Antibody Fv variants against a Methanoculleus KTSC domain-containing protein

Target sequence: MQRTAVTSAVIESIGYDRGSRALEIAFVDGWVVQYYQVPSTVYQDLVETMPPDPYFYGMIEGQYPSSPVKEAYR

Starting Fv: VH: EVQLQESGPSLVKPSQTLSLTCSVTGDSVTSRVWSWIRKFPGNKLEYMGYIFSTGFTYYHPSLKSRISITRDTSKNQYYLQLNSVTTEDTATYYCASAKGDVWGAGTTVTVSS VL: DIVLTQSPATLSVTPGDSVSLSCRASQSVSTNLHWYQQKSHESPRLLIKYASTLESGIPSRFSGSGSGTDFTLSINSVETEDFGMYFCQQGFTSPVTFGGGTKLEIK

In silico complex, binder last:
């Protein structure tokens, strides 16, 4: 999935596919995780927050079906 | 063009609740992440918190026990409540977009007996 | 919390001078450092986002540089409209924090 870089302590880049409603997050530690059934408004909030981290922990982590697509490299 | 306008009292007594309104025009209160920011005497700026398009809120940890940010989508407004104010809460209060590209004019609130 | 230290506190210059304002972070903020201008009796105005990206509508005499902990706002050939306060703000780690400001004043 195509991702846009962000600068935060936790999140490296964020991508979203409106057709599948899939959100993909690359973390600074190397993990890449896909989140499913994510409304486009949730994606928009995430990318408009500076940093995205509070929104991710409050609204996304543990709230949507998810699957890792790449392991962390440490 | 997006415009933000703060309104509320200019004087609040210690121990009372400070309540401010931000009126949003040119955009929906649910289309962006909105924030409250204050500037103390001496030019110190503080982000107080945010309200997200989904209604989720995030608050500065030092204010978390006494702050509330809410909205009314039918009026296209969002609100600040700050409980149990002291003279240390005297500041100019701004509503702004979380990205910092749009700011209200600010409203000065004095907390005094 | 990340502390942003701005220096100098006050900078007195003549229109036409070129100046640099410093912002130093207590720990790395990568490039998530932004600059605002606030003139007397006005609200803050975003100048530079992400250390070096000029906000739309801001004159090209403003520029930003740096990453990590040391950041600079530069004004090439100060104009009379540029006098006022300048603040840096980091968005890398919550809570978001501002620097204490630098006052740019006429000599």
């Amino acid at each position: 999935m195509q991702r846009t870089a962000v600068t935060s302590a936790v999140i490296e880049s964020i991508g979203y596919d409106r057709g599948s409603r899939a959100l993909e997050i690359a973390f600074v530690d190397g993990w890449v995780v896909q989140y499913y059934q994510v409304p486009s408004t949730v994606y928009q909030d995430l990318v408009e927050t500076m940093p995205p981290d509070p929104y991710f922990y409050g609204m996304i982590e543990g709230q949507y079906p998810s699957s890792p697509v790449k392991e962390a490299y440490r | 063009e997006v415009q933000l306008q703060e309104s509320g009292p200019s004087l609040v007594k210690p121990s009372q609740t400070l309540s401010l309104t931000c009126s949003v025009t040119g955009d929906s209160v649910t289309s962006r992440v909105w924030s409250w920011i204050r500037k103390f005497p001496g030019n110190k700026l503080e982000y107080m918190g945010y309200i997200f398009s989904t209604g989720f809120t995030y608050y500065h940890p030092s204010l978390k026990s006494r702050i509330s940010i809410t909205r009314d989508t039918s009026k296209n407004q969002y609100y600040l409540q700050l409980n149990s104010v002291t003279t240390e809460d005297t500041a100019t209060y701004y509503c702004a977009s979380a990205k910092g590209d749009v700011w209200g004019a600010g409203t000065t609130v004095t907390v005094s007996s | 919390d990340i502390v942003l230290t701005q220096s100098p506190a006050t900078l007195s210059v003549t229109p036409g001078d070129s100046v640099s304002l410093s912002c130093r972070a207590s720990q790395s903020v990568s490039t998530n450092l932004h600059w605002y201008q606030q003139k007397s009796h006005e609200s803050p105005r975003l100048l530079i986002k992400y250390a070096s990206t000029l906000e739309s509508g801001i004159p090209s005499r403003f520029s930003g540089s740096g990453s990590g902990t040391d950041f600079t706002l530069s004004i090439n050939s100060v104009e009379t409209e540029d006098f006022g306060m300048y603040f840096c703000q980091q968005g890398f780690t919550s809570p978001v924090t501002f620097g204490g400001g630098t006052k740019l004043e006429i000599k």

The site on this KTSC domain-containing protein combines a helical surface (including Asp45, Val47, Glu48, Pro54, Tyr55, Gly58 and Met59) with two loop stretches, Thr7 to Ala9 and Thr49 to Pro51. In the starting design, the heavy chain faces mainly the helices, while the light chain meets Thr7 to Ala9 and Met50. Residues are numbered sequentially along each chain, not by an antibody scheme.

Every structure here, and every gain, loss or tie, is a computational estimate rather than a measurement. Each mutant is made from and compared with the baseline, the best design up to that point.

Mutant 1. Light-chain Phe92Met changes a CDR-L3 residue that lies against target Thr7, Ser8 and Ala9 and forms a backbone-to-backbone hydrogen bond with Ala9. The prediction places it level with the baseline, which stays in place. Methionine keeps the hydrogen bond but packs only against Ser8. Its flexible, nonpolar chain may cover enough of the loop to stand in for the ring.

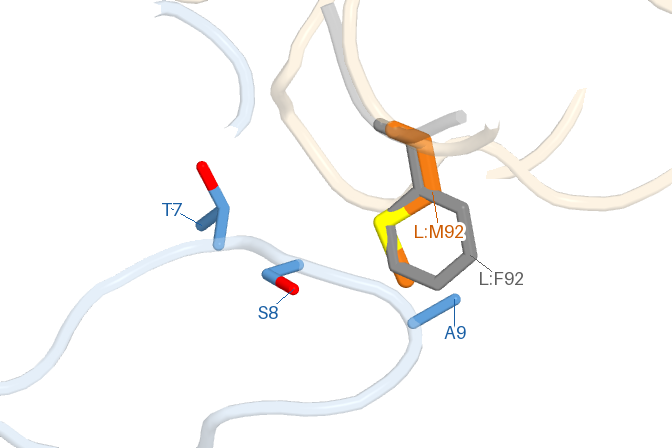
Light-chain Phe92Met beside target Thr7, Ser8 and Ala9, with the old side chain in gray, the new one in orange and target residues in blue. Throughout, dashed lines are the polar contacts of just the one model drawn; the description keeps to bonds found in a majority of the models.

Mutant 2. Light-chain Phe92Leu replaces the same ring on the target's Thr7 to Ala9 loop with a branched side chain. The change is predicted to hurt binding badly, and Phe92 stays. No reliable pose emerges. Since methionine is tolerated, hydrophobicity alone seems insufficient, and leucine's forked shape may sit poorly against the loop.

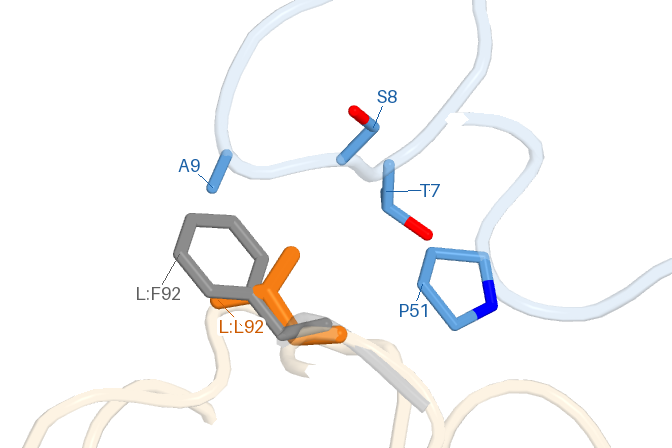
Light-chain Phe92Leu with target Thr7, Ser8, Ala9 and Pro51.

Mutant 3. Heavy-chain Thr54Ser removes a methyl group in CDR-H2. The threonine hydrogen-bonds to target Asp45 through its backbone and to Asp45 and Tyr55 through its side chain, and it touches Met59. Predicted binding is on par with the baseline, so Thr54 is kept. Serine retains only the backbone bond to Asp45, which suggests that the side-chain contacts matter less here.

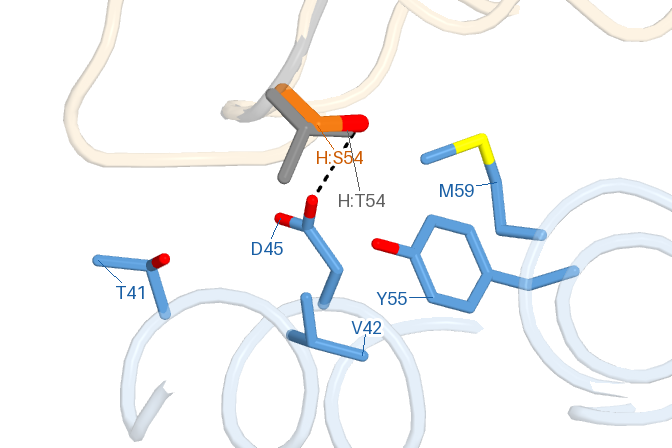
Heavy-chain Thr54Ser with target Thr41, Val42, Asp45, Tyr55 and Met59.

Mutant 4. Heavy-chain Ser53Gly strips the side chain from a residue that hydrogen-bonds to target Asp45 through both backbone and hydroxyl. The variant is expected to be a far worse binder than the baseline and is dropped. Its position on the target is uncertain. Losing a hydroxyl partner for the carboxylate is a likely cost, and glycine may also loosen the turn that points backbone donors at Asp45.

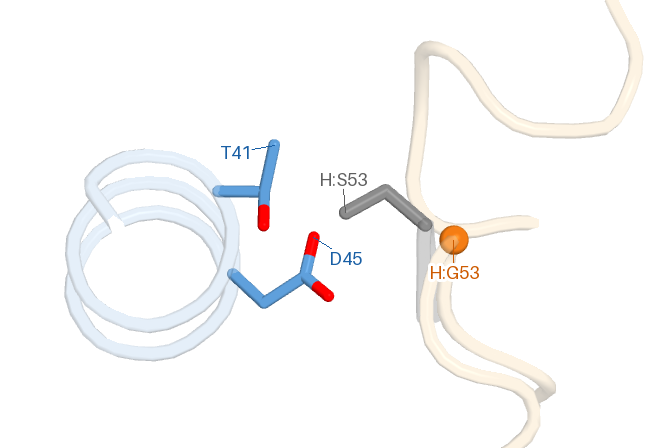
Heavy-chain Ser53Gly with target Thr41 and Asp45.

Mutant 5. Heavy-chain Tyr50Asn shrinks a CDR-H2 residue that only grazes target Met50. Against the target, the variant is predicted to perform on par with the baseline, and Tyr50 remains. Asparagine makes no lasting contact with the target, so the ring's faint touch on Met50 appears dispensable.

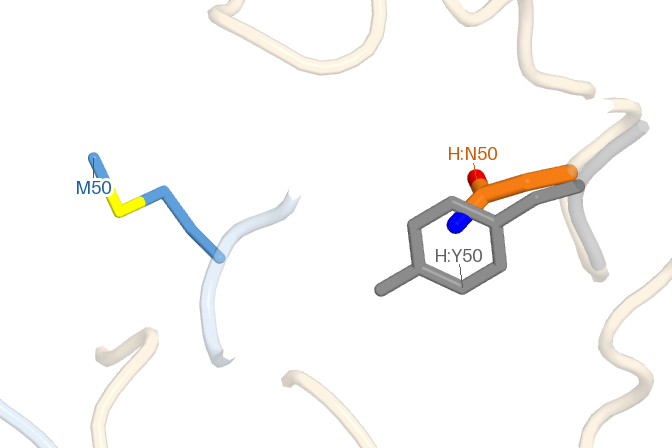
Heavy-chain Tyr50Asn with target Met50.

Mutant 6. Light-chain Ser94Leu enlarges a CDR-L3 residue in marginal contact with target Pro51 and Pro54. The prediction puts it below the baseline, and it is set aside. The complex cannot be modelled with confidence. Prolines can be good partners for a nonpolar side chain, but there may be too little room for leucine beside these two.

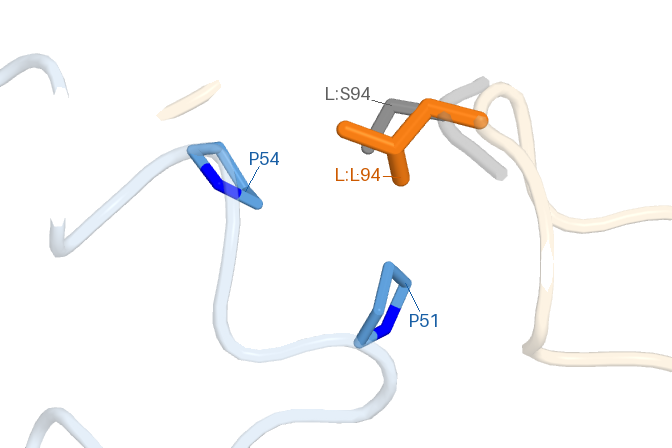
Light-chain Ser94Leu with target Pro51 and Pro54.

Mutant 7. Light-chain Gly91Phe adds a ring where the CDR-L3 glycine just brushes target Thr7, Met50 and Pro51. The change sharply weakens predicted binding, so Gly91 stays. There is no dependable pose to inspect. A glycine already within reach of the target probably leaves little space, and a ring could force the two surfaces apart.

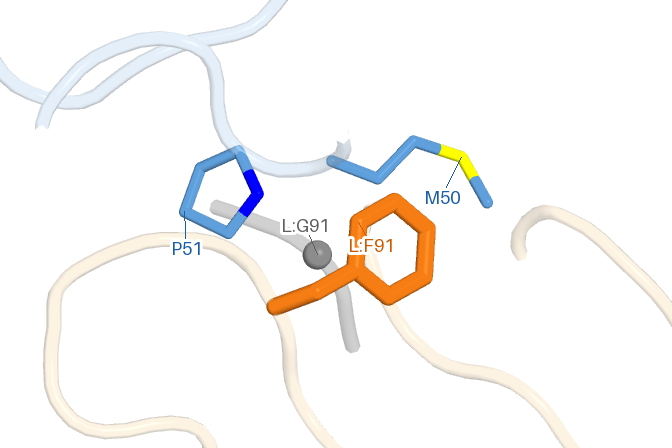
Light-chain Gly91Phe with target Met50 and Pro51.

Mutant 8. Light-chain Phe92Gln puts an amide in place of the ring that covers target Thr7, Ser8 and Ala9. Computed binding is much weaker than the baseline's, and the change is discarded. No clear binding arrangement is found. Glutamine is about as long as the tolerated methionine, so its polar tip is the likely problem. With the leucine result, this suggests that both shape and nonpolar character count.

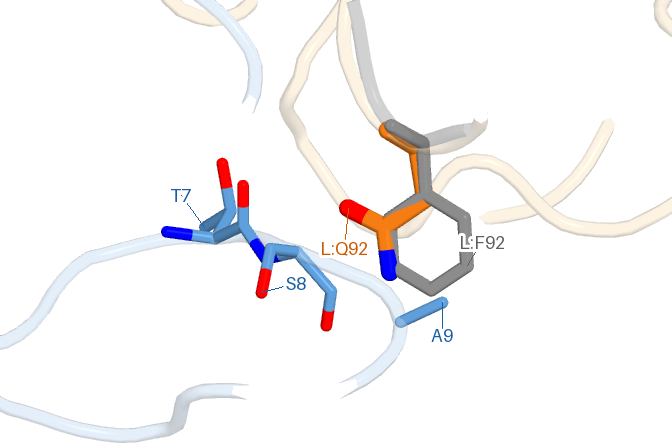
Light-chain Phe92Gln with target Thr7, Ser8 and Ala9.

Mutant 9. Heavy-chain Tyr50Leu returns to the tyrosine that lightly touches target Met50. The variant is a worse predicted binder than the baseline and is not kept. Its pose is unresolved, and the contacts do not explain why leucine costs something when asparagine does not. The effect may lie in packing within the antibody.

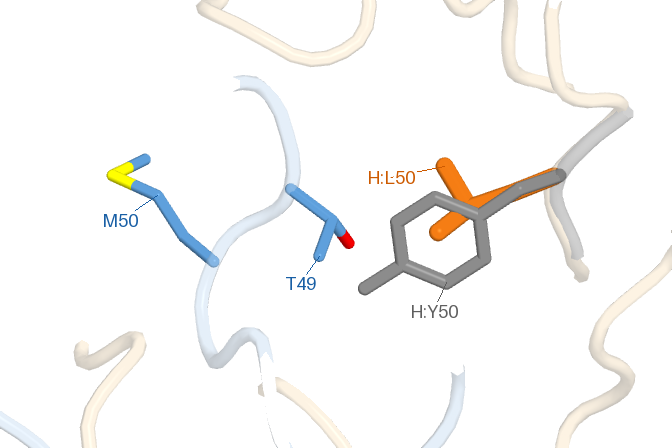
Heavy-chain Tyr50Leu with target Thr49 and Met50.

Mutant 10. Heavy-chain Phe56Tyr adds a hydroxyl to the CDR-H2 ring resting on target Tyr55, Gly58 and Met59. The variant is expected to perform about as well as the baseline, which keeps Phe56. Tyrosine still covers Gly58 and Met59 but loses the contact with Tyr55. Because Gly58 has no side chain, it probably offers a flat patch of helix that suits either ring.

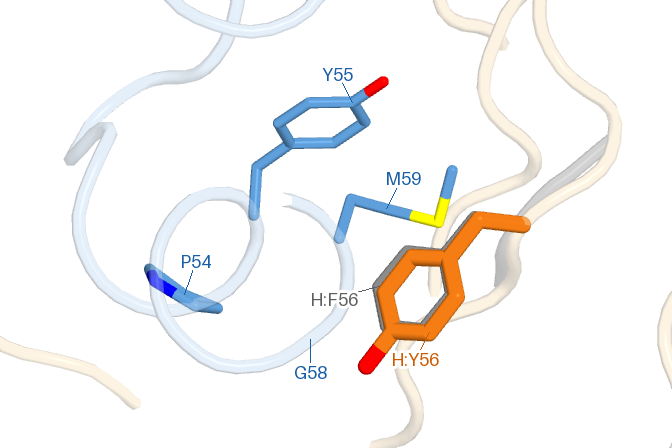
Heavy-chain Phe56Tyr with target Pro54, Tyr55, Gly58 and Met59.

Mutant 11. Heavy-chain Phe52Lys introduces a positive charge where a CDR-H2 ring sits against target Asp45, Thr49 and Tyr55. The prediction places it far below the baseline, and Phe52 is retained. The models settle on no convincing pose. Lysine could in principle pair with Asp45, but that residue already has hydrogen-bond partners, and the ring's broad packing is probably worth more than a charge.

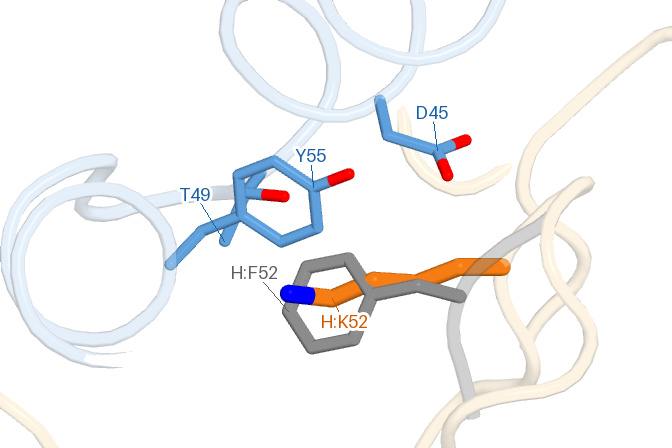
Heavy-chain Phe52Lys with target Asp45, Thr49 and Tyr55.

Mutant 12. Heavy-chain Phe52Lys is combined with light-chain His34Val/Phe92Trp. In the baseline, Phe52 contacts target Asp45, Thr49 and Tyr55, His34 in CDR-L1 leans on Met50, and Phe92 covers Thr7 to Ala9. Together the changes are predicted to hurt binding severely, and none is kept. No trustworthy pose results. Phe52Lys is very costly alone and could account for the loss, so little can be concluded about the valine or the tryptophan.

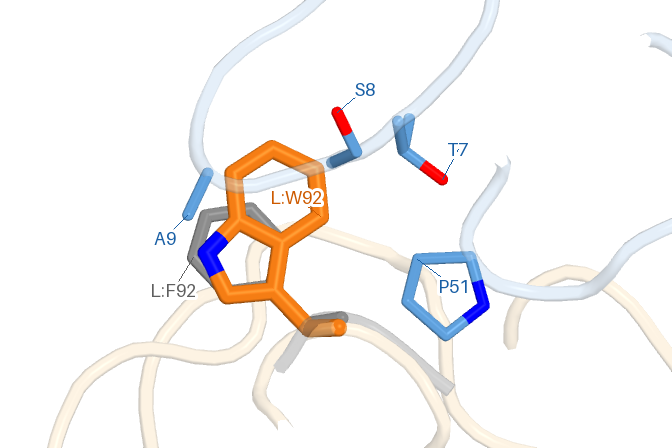
Light-chain Phe92Trp, laid onto the earlier design's pose, with target Thr7, Ser8, Ala9 and Pro51.

Mutant 13. Light-chain Val96His alters a CDR-L3 residue at the fringe of target Met50 and Pro51. Modelled binding is far weaker than the baseline's, so Val96 stays. The new contacts cannot be assigned. A larger, polar ring may fit badly beside these nonpolar residues, or may disturb the nearby junction between the heavy and light chains.

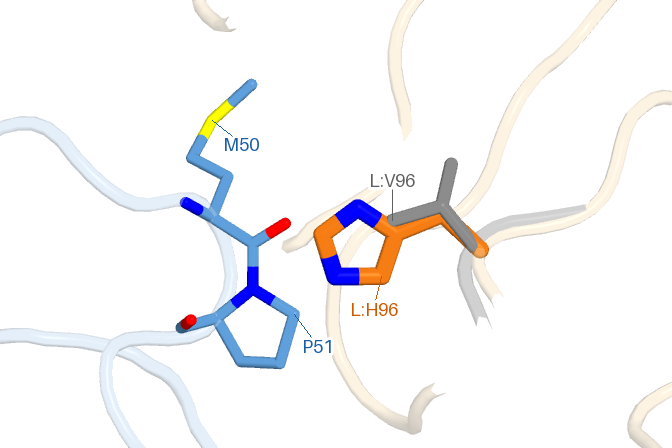
Light-chain Val96His, laid onto the earlier design's pose, with target Met50 and Pro51.

Mutant 14. Heavy-chain Phe52Met/Ala98Gly is combined with light-chain Ser94Arg. Phe52 packs against target Asp45, Thr49 and Tyr55, while Ala98 in CDR-H3 scarcely reaches Glu48 and Ser94 skims Pro51 and Pro54. The variant is predicted to be a worse binder than the baseline and is dropped. It yields no firm pose. Loss of the ring, a looser CDR-H3 or crowding by arginine could each contribute, and their effects cannot be separated.

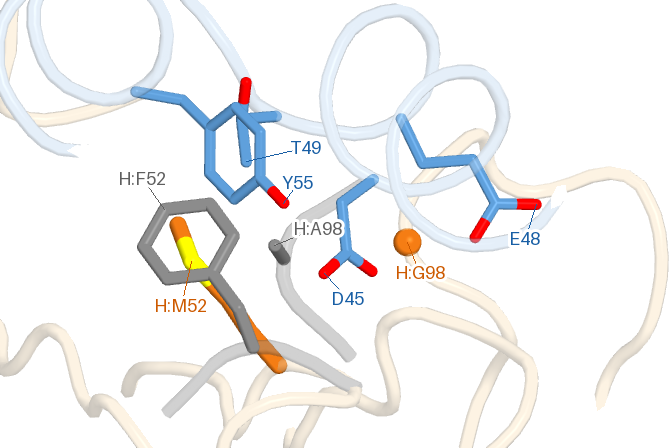
Heavy-chain Phe52Met/Ala98Gly with target Asp45, Glu48, Thr49 and Tyr55.

Mutant 15. Heavy-chain Ala98Asn lengthens the CDR-H3 residue that scarcely reaches target Glu48. The variant is predicted to perform better than the baseline and becomes the new one. Asparagine hydrogen-bonds to the backbone of target Met50, and light-chain Asn32 gains packing against that same residue. The amide seems long enough to reach a backbone group that alanine cannot use, which may help seat this loop between the two chains.

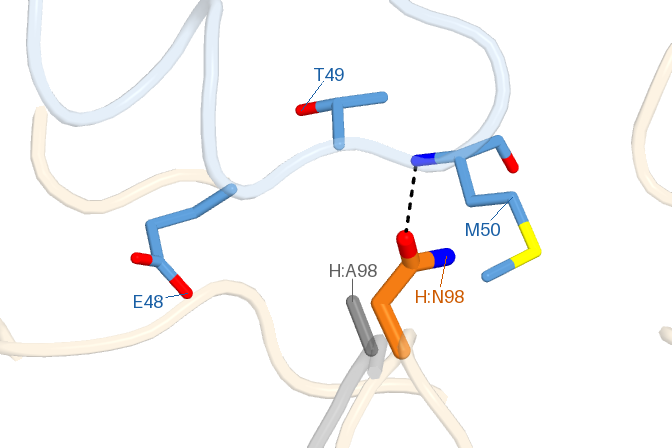
Heavy-chain Ala98Asn with target Glu48, Thr49 and Met50.

Mutant 16. Heavy-chain Val33Ile/Lys99Arg is combined with light-chain His34Gln. In the current baseline, Val33 in CDR-H1 touches target Glu48, and His34 touches Met50. Lys99 in CDR-H3 packs against Glu48, forms a salt bridge with it and hydrogen-bonds to the backbone of Val47. The prediction places the variant above the baseline, and all three changes carry forward alongside Asn98. Ile33 spans Asp45, Glu48 and Thr49. Arg99 gives up the salt bridge, bonds to the backbones of both Val47 and Glu48, and packs against Met50. Gln34 stays on Met50, and light-chain Tyr50 gains contact with Thr7. Isoleucine's extra bulk and arginine's multiple donors are plausible contributors, but no change is tested alone.

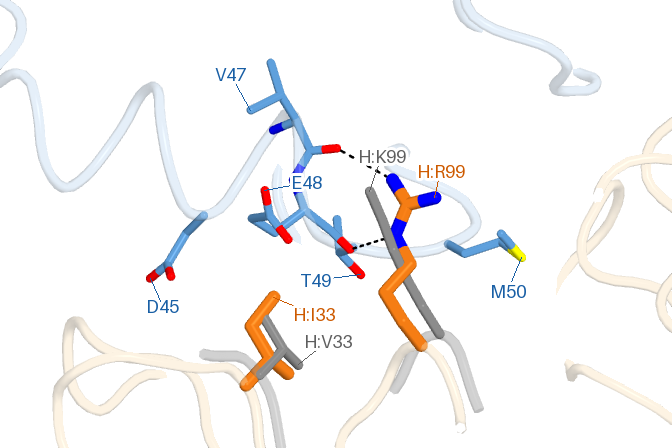
Heavy-chain Val33Ile/Lys99Arg with target Asp45, Val47, Glu48, Thr49 and Met50.

Mutant 17. Heavy-chain Thr57Ile changes a CDR-H2 residue that has no persistent contact with the target. The change helps predicted binding and joins the baseline. Isoleucine makes no lasting target contact either. Elsewhere, heavy-chain Thr54 gains packing against target Asp45, while heavy-chain Asn98 loses its hydrogen bond to Met50. These shifts do not clearly explain the gain, which may come indirectly from how CDR-H2 is held.

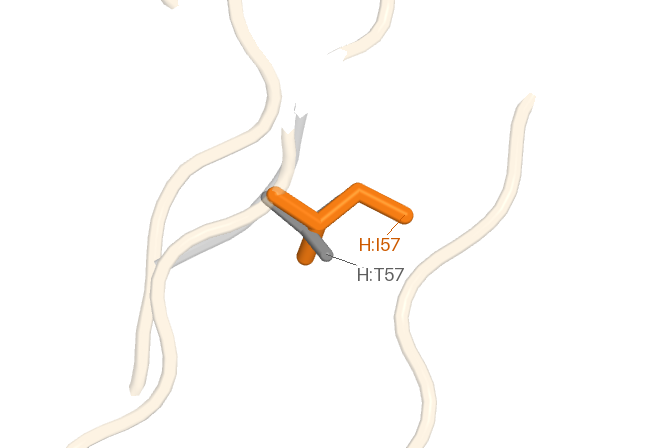
Heavy-chain Thr57Ile, with no target residue close enough to be drawn.

Mutant 18. Heavy-chain Phe56Asn/Arg99Met is combined with light-chain Gln34His, which restores the original histidine. Phe56 covers target Tyr55, Gly58 and Met59, Arg99 bonds to the backbones of Val47 and Glu48, and Gln34 rests on Met50. Expected binding is far weaker than the baseline's, and the changes are discarded. No credible pose is obtained. The variant loses both a ring on the helix and arginine's hydrogen-bond donors, either of which could matter, though the blame cannot be assigned.

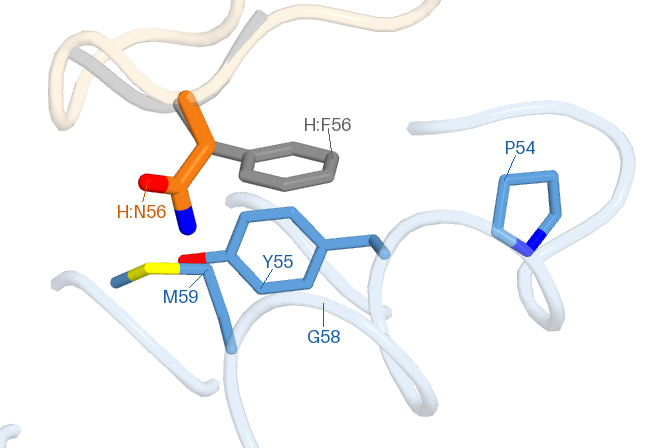
Heavy-chain Phe56Asn, laid onto the earlier design's pose, with target Pro54, Tyr55, Gly58 and Met59.

The best design overall is mutant 17, which carries heavy-chain Val33Ile/Thr57Ile/Ala98Asn/Lys99Arg and light-chain His34Gln. It is predicted to bind far better than the starting Fv, although confidence in the modelled interface is only moderate.

Final Fv: VH: EVQLQESGPSLVKPSQTLSLTCSVTGDSVTSRIWSWIRKFPGNKLEYMGYIFSTGFIYYHPSLKSRISITRDTSKNQYYLQLNSVTTEDTATYYCASNRGDVWGAGTTVTVSS VL: DIVLTQSPATLSVTPGDSVSLSCRASQSVSTNLQWYQQKSHESPRLLIKYASTLESGIPSRFSGSGSGTDFTLSINSVETEDFGMYFCQQGFTSPVTFGGGTKLEIK

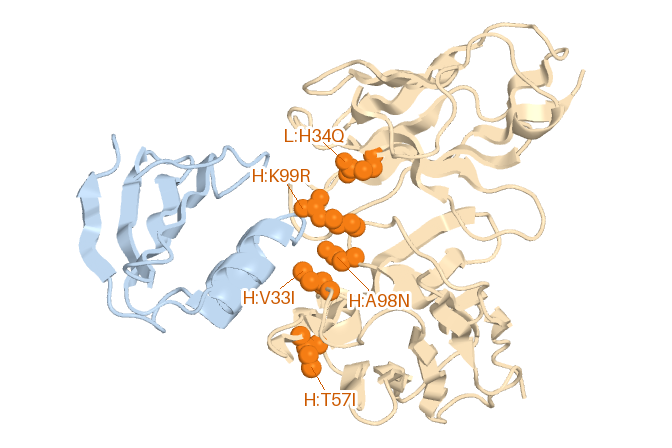
The whole final complex, with the target in pale blue, the binder in pale orange and the side chains that differ from the start as orange spheres.

On the target's helical surface, the predictions favor hydrogen-bond donors around Asp45 with aromatic rings alongside. Heavy-chain Ser53 appears to need its hydroxyl, while position 54 accepts threonine or serine, both of which keep the backbone bond. Heavy-chain Phe52 is favored against Asp45, Thr49 and Tyr55, and either phenylalanine or tyrosine at heavy-chain 56 suits Gly58 and Met59.

Along target Val47 to Met50, the favored combination is heavy-chain Ile33 for packing, heavy-chain Arg99 for bonds to the target backbone, and light-chain Gln34 against Met50, supported only as a set. Heavy-chain Asn98 and Ile57 each improve predicted binding as single changes, though neither has a steady target contact in the final model. At the Thr7 to Ala9 loop, light-chain 92 supplies a backbone bond and does best with phenylalanine or methionine, while light-chain Asn32 and Tyr50 bridge Thr7 and Met50.

The predictions disfavor lysine at heavy-chain 52, glycine at heavy-chain 53, leucine at heavy-chain 50, and leucine or glutamine at light-chain 92. They also favor keeping light-chain Gly91, Ser94 and Val96 small near target Pro51, where every larger side chain tried lowers predicted binding.